# Substitutions in a minibinder against Mycobacterium leprae ESAT-6

The target is the 6 kDa early secretory antigenic target homolog from Mycobacterium leprae.

Target sequence: MIQAWHFPALQGAVNELQGSQSRIDALLEQCQESLTKLQSSWHGSGNESYSSVQRRFNQNTEGINHALGDLVQAINHSAETMQQTEAGVMSMFTG

Starting minibinder: SPKEKARKKARKYAKEAYKILKEIRKGAKELVRRAFKGGDKAKEERLKKFVDDAVDDMNKVVDMFLEQALKAN

Predicted structure:
Amino acid sequence: MIQAWHFPALQGAVNELQGSQSRIDALLEQCQESLTKLQSSWHGSGNESYSSVQRRFNQNTEGINHALGDLVQAINHSAETMQQTEAGVMSMFTG
Amino acid sequence: SPKEKARKKARKYAKEAYKILKEIRKGAKELVRRAFKGGDKAKEERLKKFVDDAVDDMNKVVDMFLEQALKAN
Repeated sequence: MIQAWHFPALQGAVNELQGSQSRIDALLEQCQESLTKLQSSWHGSGNESYSSVQRRFNQNTEGINHALGDLVQAINHSAETMQQTEAGVMSMFTG
Repeated sequence: SPKEKARKKARKYAKEAYKILKEIRKGAKELVRRAFKGGDKAKEERLKKFVDDAVDDMNKVVDMFLEQALKAN
């Protein structure tokens, strides 16, 4: 049996995922703003310790944004490919 | 007193950060779950673990910022 699927349903899922990604990005920015306000109390002590801790936070932010962004883009690419070829869902996850 | 106001403000900002991180964890894991619906379960679980680990570390960073802010005041 050949797999049957609907392009409009896949496109709807992509749109929802893109919206969710944008909301998560905005939340990460809001979290950084709260940390910046906390940081003002820390400014006069342990520069290396503060820099190391801020770097950890930034790396986690970039990691989440990059991983989710790549995932959403891969799914969107697969949706576009299905309209043109029988490349299928498998290209969504690795190509 | 100025010190009590500063500590109360630090706790407020930390509480806001913790709340936001809870929303990020929930939202990011739901995004991953939906993206892998009917797909590679092993990749789904690995990415969900990555999110959990990242958010757990971010919570520890907030803890460290709060501790330093409270010690400074």

All structures and outcomes here come from computational predictions of the interface, not from measurements.

## Mutant 1: I24->V

I24->V, in the binder's first helix, gives a slight predicted gain over the starting design. Valine rests against target L27 and L28 just as isoleucine does, so the contacts offer no clear reason; perhaps the smaller branched side chain fits more easily. This becomes the working design.

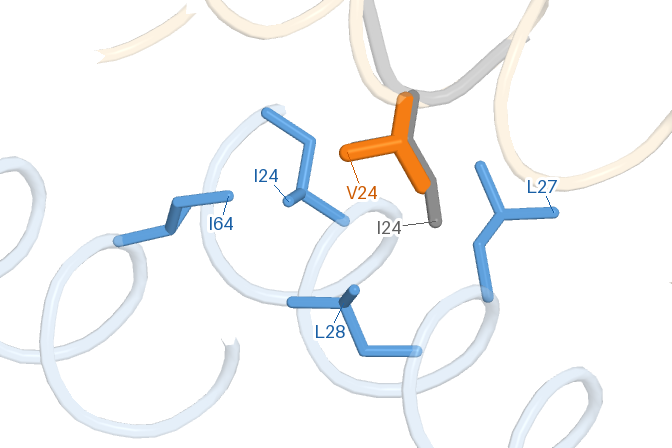
I24->V beside target I24, L27, L28 and I64, with the old side chain gray, the new one orange and target residues blue. In every panel, a dashed line is a polar contact in that particular model; a bond that most other predictions lack is treated as absent in the text.

## Mutant 2: I20->L

One turn earlier, I20->L leaves the prediction essentially unchanged. Leucine keeps target Q30 and C31 but gives up L27, which binder E23 now touches. The two hydrophobic isomers seem interchangeable here, and the working design keeps I20.

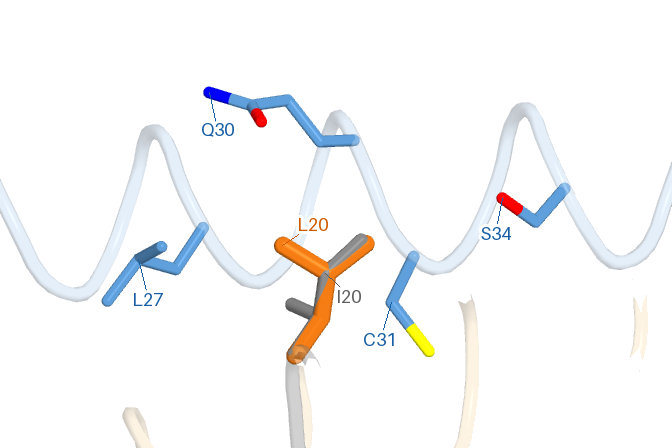
I20->L with target L27, Q30, C31 and S34.

## Mutant 3: Y13->H, I20->L, V61->M

Combining Y13->H and I20->L in the first helix with V61->M in the second brings a predicted loss. Histidine still meets target K37 and L38, methionine retains target V53, R56 and F57, and leucine again lets go of target L27. Since I20->L is neutral alone, suspicion falls on the other two or on the combination. None is kept.

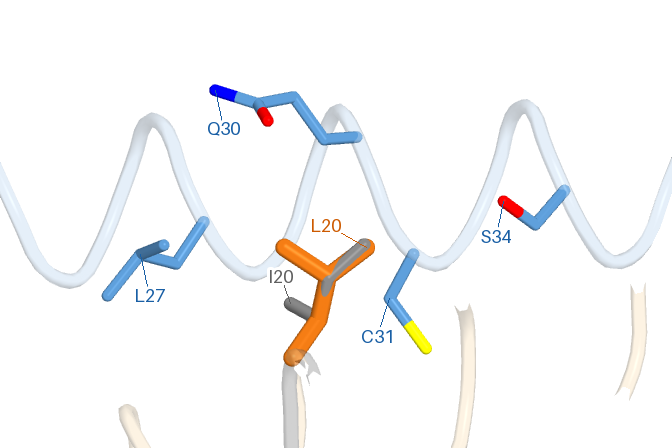
The I20->L substitution of this mutant, near target L27, Q30, C31 and S34.

## Mutant 4: K48->L

K48->L, in the second helix, produces a predicted loss. Neither side chain makes a lasting contact with the target, yet farther along the helix binder A54 loses target N60, and binder V61 and M64 lose target V53. Replacing a charge with a greasy group may shift the helix indirectly. Lysine stays.

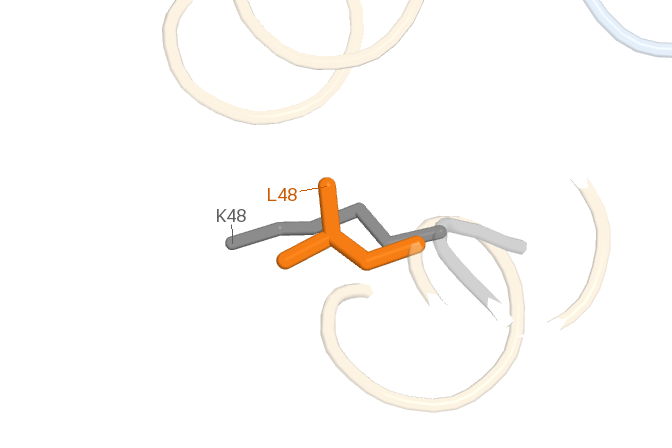
K48->L, with no target residue near enough to show.

## Mutant 5: L21->Y, V32->L, F65->M

With L21->Y and V32->L in the first helix and F65->M in the second, the predicted loss is large. In the working design, L21 sits against target C31, V32 grazes target L68 and L71, and F65 lies among target L35, L38, Y50 and Q54. The mutant cannot be placed reliably on the target, so there are no new contacts to read. A bulky tyrosine might crowd target C31, but no single substitution can be blamed, and all are dropped.

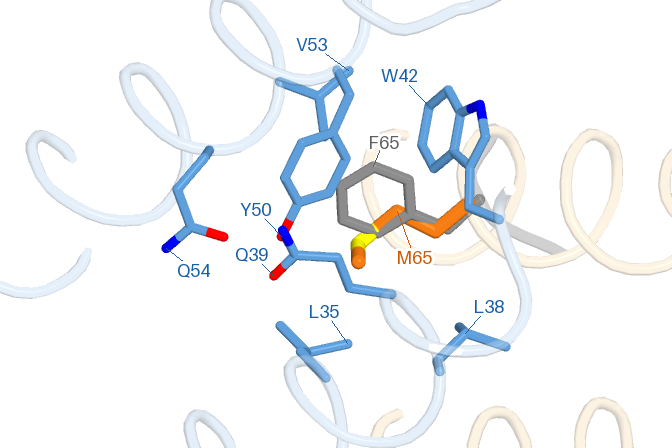
F65->M and its target surroundings, including L35, L38, W42 and Y50.

## Mutant 6: E16->Q

The first-helix substitution E16->Q makes no appreciable predicted difference. Glutamate hydrogen-bonds to target S34, whereas the neutral amide only brushes it. Binder R34 also loses its salt bridge to the target's own E16, while binder A72 reaches target W42 and binder N73 bonds to the backbone of target S41. These changes may cancel, and glutamate is retained.

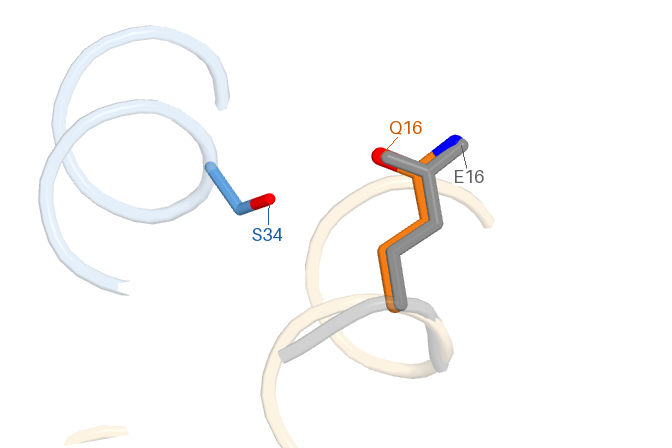
Binder E16->Q next to target S34.

## Mutant 7: R34->K

R34->K, late in the first helix, comes out level with the working design. Lysine preserves the positive charge and the salt bridge to target E16, and also leans against that residue. Either base appears to serve, so arginine remains.

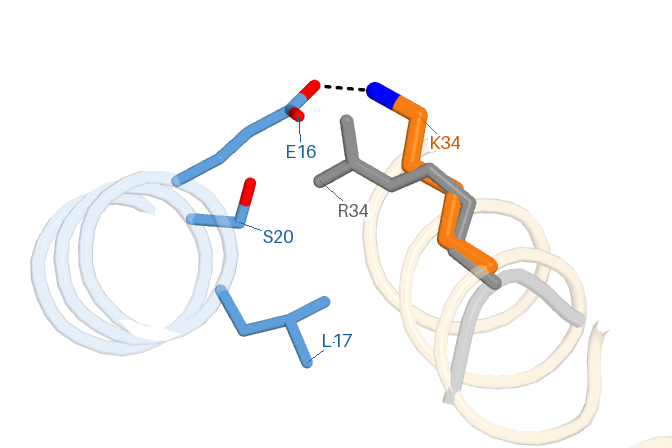
R34->K with target E16, L17 and S20.

## Mutant 8: N73->E

At the binder's C-terminus, N73->E causes a slight predicted loss. Neither residue holds on to the target, and the contacts that appear elsewhere, including binder M64 against target W42 and E48, do not explain the result. The substitution is set aside.

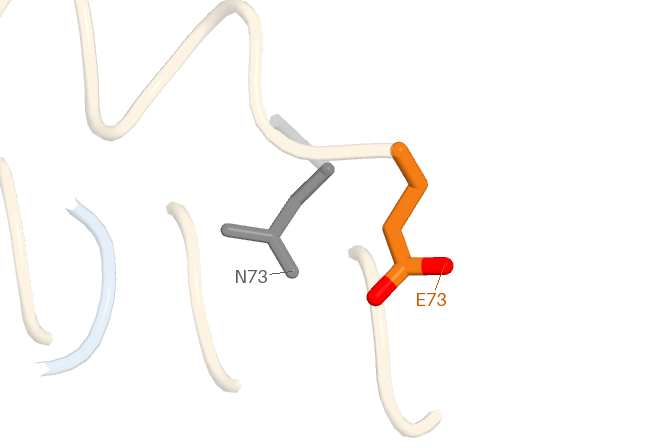
N73->E, with the old binder overlaid on the new pose and no target residue close enough to draw.

## Mutant 9: F65->S

F65->S, in the second helix, yields a predicted gain. The phenyl ring contacts target L35, L38, Y50 and Q54; serine keeps only L38 but adds a hydrogen bond to target Q39. Elsewhere, binder D57 settles against target N60, binder M58 trades target T61 for L28, and binder M64 leaves target V53. A small polar residue may both satisfy the glutamine and let the helix seat better. S65 enters the working design.

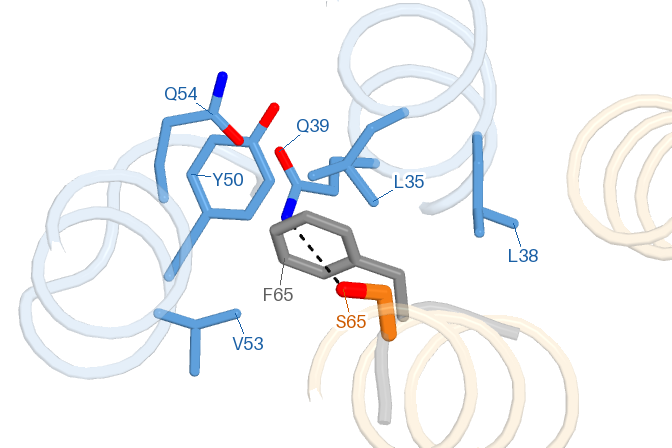
F65->S among target L35, L38, Q39, Y50, V53 and Q54.

## Mutant 10: I20->L

On the S65 background, I20->L is again neutral in the prediction. As before, leucine holds target Q30 and C31 while target L27 passes to binder E23, which here also gains a salt bridge to target R23. Isoleucine stays.

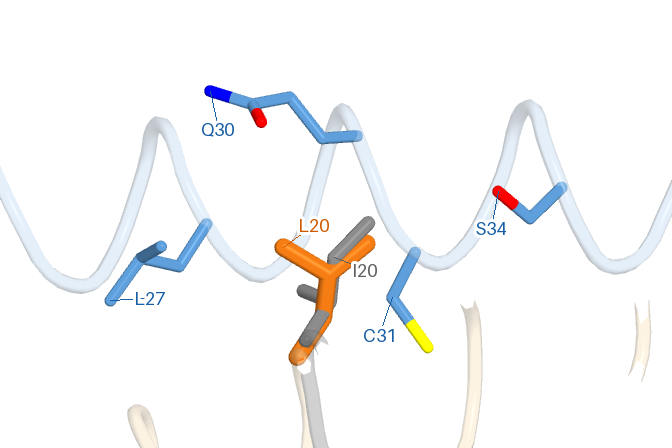
I20->L facing target L27, Q30, C31 and S34.

## Mutant 11: A35->Y

A35->Y, near the end of the first helix, brings neither a predicted gain nor a loss. Alanine touches target L71, and the ring extends to target L17 and A74 as well. However, binder L31 loses target L17 and V72 while picking up L71, so the added bulk may simply redistribute the packing. The working design keeps alanine.

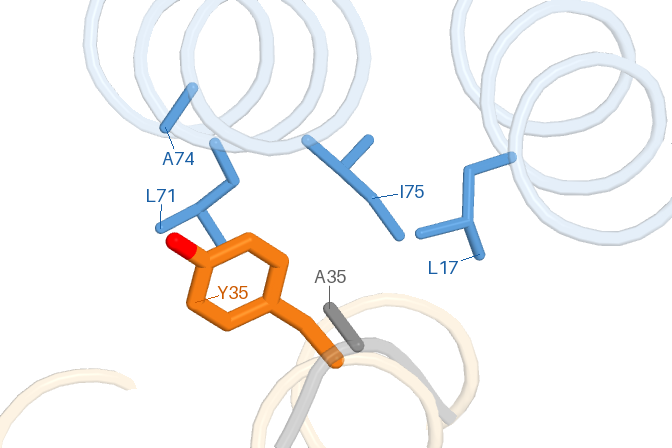
A35->Y with target L17, L71, A74 and I75.

## Mutant 12: R34->K, F36->L, V61->M

Together, R34->K and F36->L in the first helix and V61->M in the second give a slight predicted gain. In the working design's current pose, R34 only skims target L17, whereas lysine pairs with the negative charge of target E16. Leucine takes over the ring's hydrophobic contact with target L71. Methionine keeps target V53 and R56 but loses L35 and F57.

The salt bridge is a tempting explanation, but R34->K alone was neutral on an earlier background, and V61->M was part of a losing combination. Credit belongs to the set, and all three are carried forward.

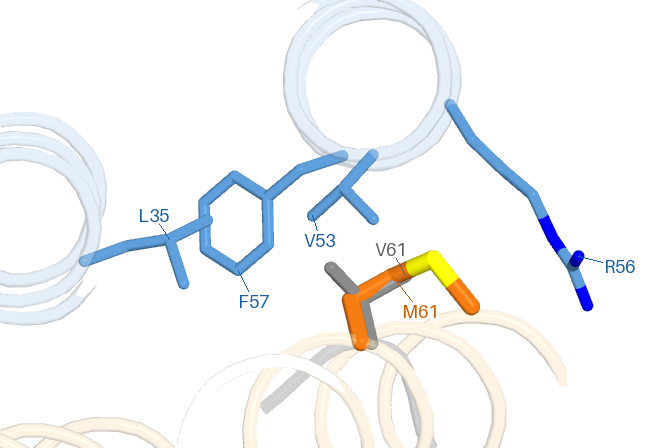
V61->M beside target L35, V53, R56 and F57.

## Mutant 13: S65->F

Restoring the ring with S65->F results in a predicted loss. Phenylalanine reaches target L35, L38, W42, Y50 and V53, but the hydrogen bond to target Q39 disappears. Binder D57 no longer packs against target N60, nor binder L66 against target L38. This mirrors mutant 9 and suggests that the ring's contacts come at the expense of its neighbours' fit. Serine is retained.

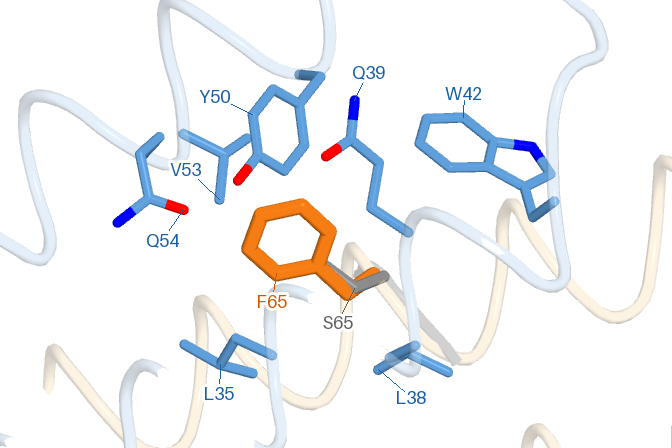
S65->F amid target residues including L35, L38, Q39 and W42.

## Mutant 14: Y13->Q, A54->W, Q68->V

Y13->Q in the first helix, with A54->W and Q68->V in the second, leads to a large predicted loss. Beforehand, binder Y13 lies on target K37 and L38, A54 on target N60 and I64, and Q68 on target W42. Afterwards there is no trustworthy arrangement of the complex to inspect. Tryptophan plausibly overfills the space that alanine occupies, though the other substitutions could contribute. All three are discarded.

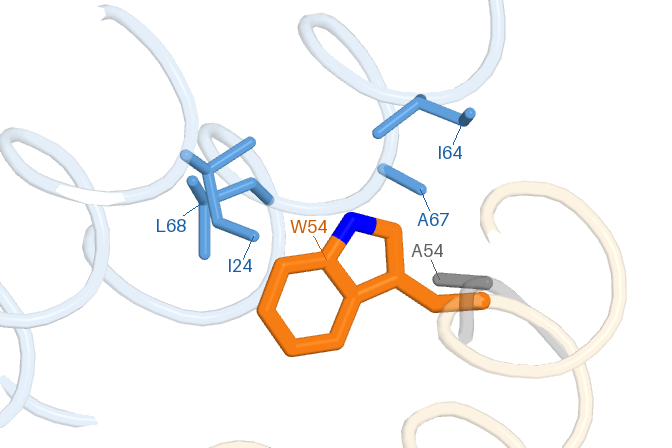
A54->W near target I24, I64, A67 and L68, with the old binder overlaid on the new pose.

## Mutant 15: A14->V, E16->N, L66->F

After A14->V and E16->N in the first helix and L66->F in the second, the prediction hardly moves. Valine makes firmer contact with target L38 than alanine does, phenylalanine replaces leucine against that same residue, and asparagine preserves the hydrogen bond to target S34. The extra bulk seems tolerated without helping, and the working design is unchanged.

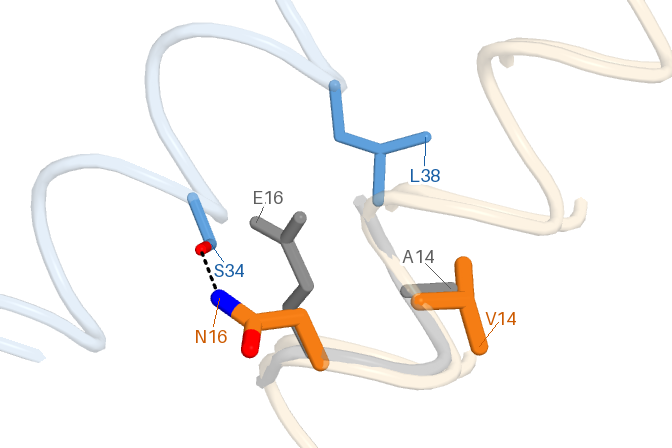
E16->N and A14->V with target S34 and L38.

## What this target wants from a binder

The best design is mutant 12, which carries I24->V, R34->K, F36->L, V61->M and F65->S. It shows a large predicted gain over the start, with a confidently modelled interface.

Final sequence: SPKEKARKKARKYAKEAYKILKEVRKGAKELVRKALKGGDKAKEERLKKFVDDAVDDMNKMVDMSLEQALKAN

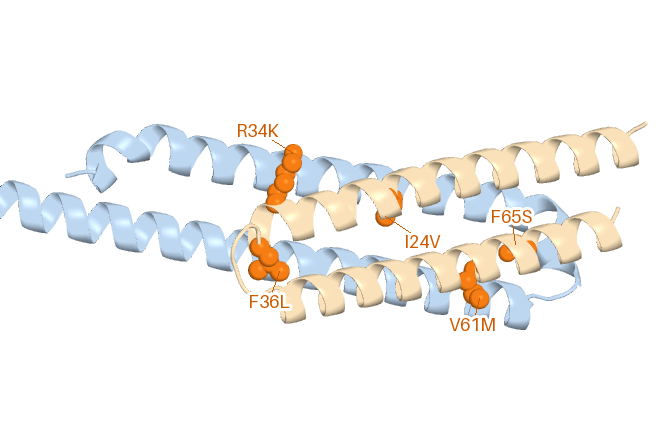
The final complex, with the target pale blue, the binder pale orange and side chains that differ from the start as orange spheres.

The predictions favor two helices presenting a mostly hydrophobic face. On the binder's first helix, aliphatic residues at 20, 21 and 24 cover target L27, L28 and C31, with valine slightly preferred to isoleucine at 24. Binder L31, A35 and L36 meet the patch around target L17 and L71, while binder Y13 lies on target K37 and L38. On the second helix, F50, A54, M58 and M61 follow the target from A67 to V53, and binder Q68, A69 and A72 gather at target W42.

Polar partners complete the modelled interface: acids at binder 23 and 57 for target R23 and R56, a base at 34 for target E16, and a hydrogen-bonding residue at 16 for target S34, although that bond appears dispensable. The clearest preference, seen in both directions, is for serine over phenylalanine at binder 65, beside target Q39.

The predictions disfavor leucine at binder 48 and, slightly, glutamate at 73, even though neither steadily touches the target. Large aromatics at binder 21 and 54 deserve caution, though the evidence comes only from combined substitutions. Throughout, a side chain that touches more of the target does not necessarily improve predicted binding.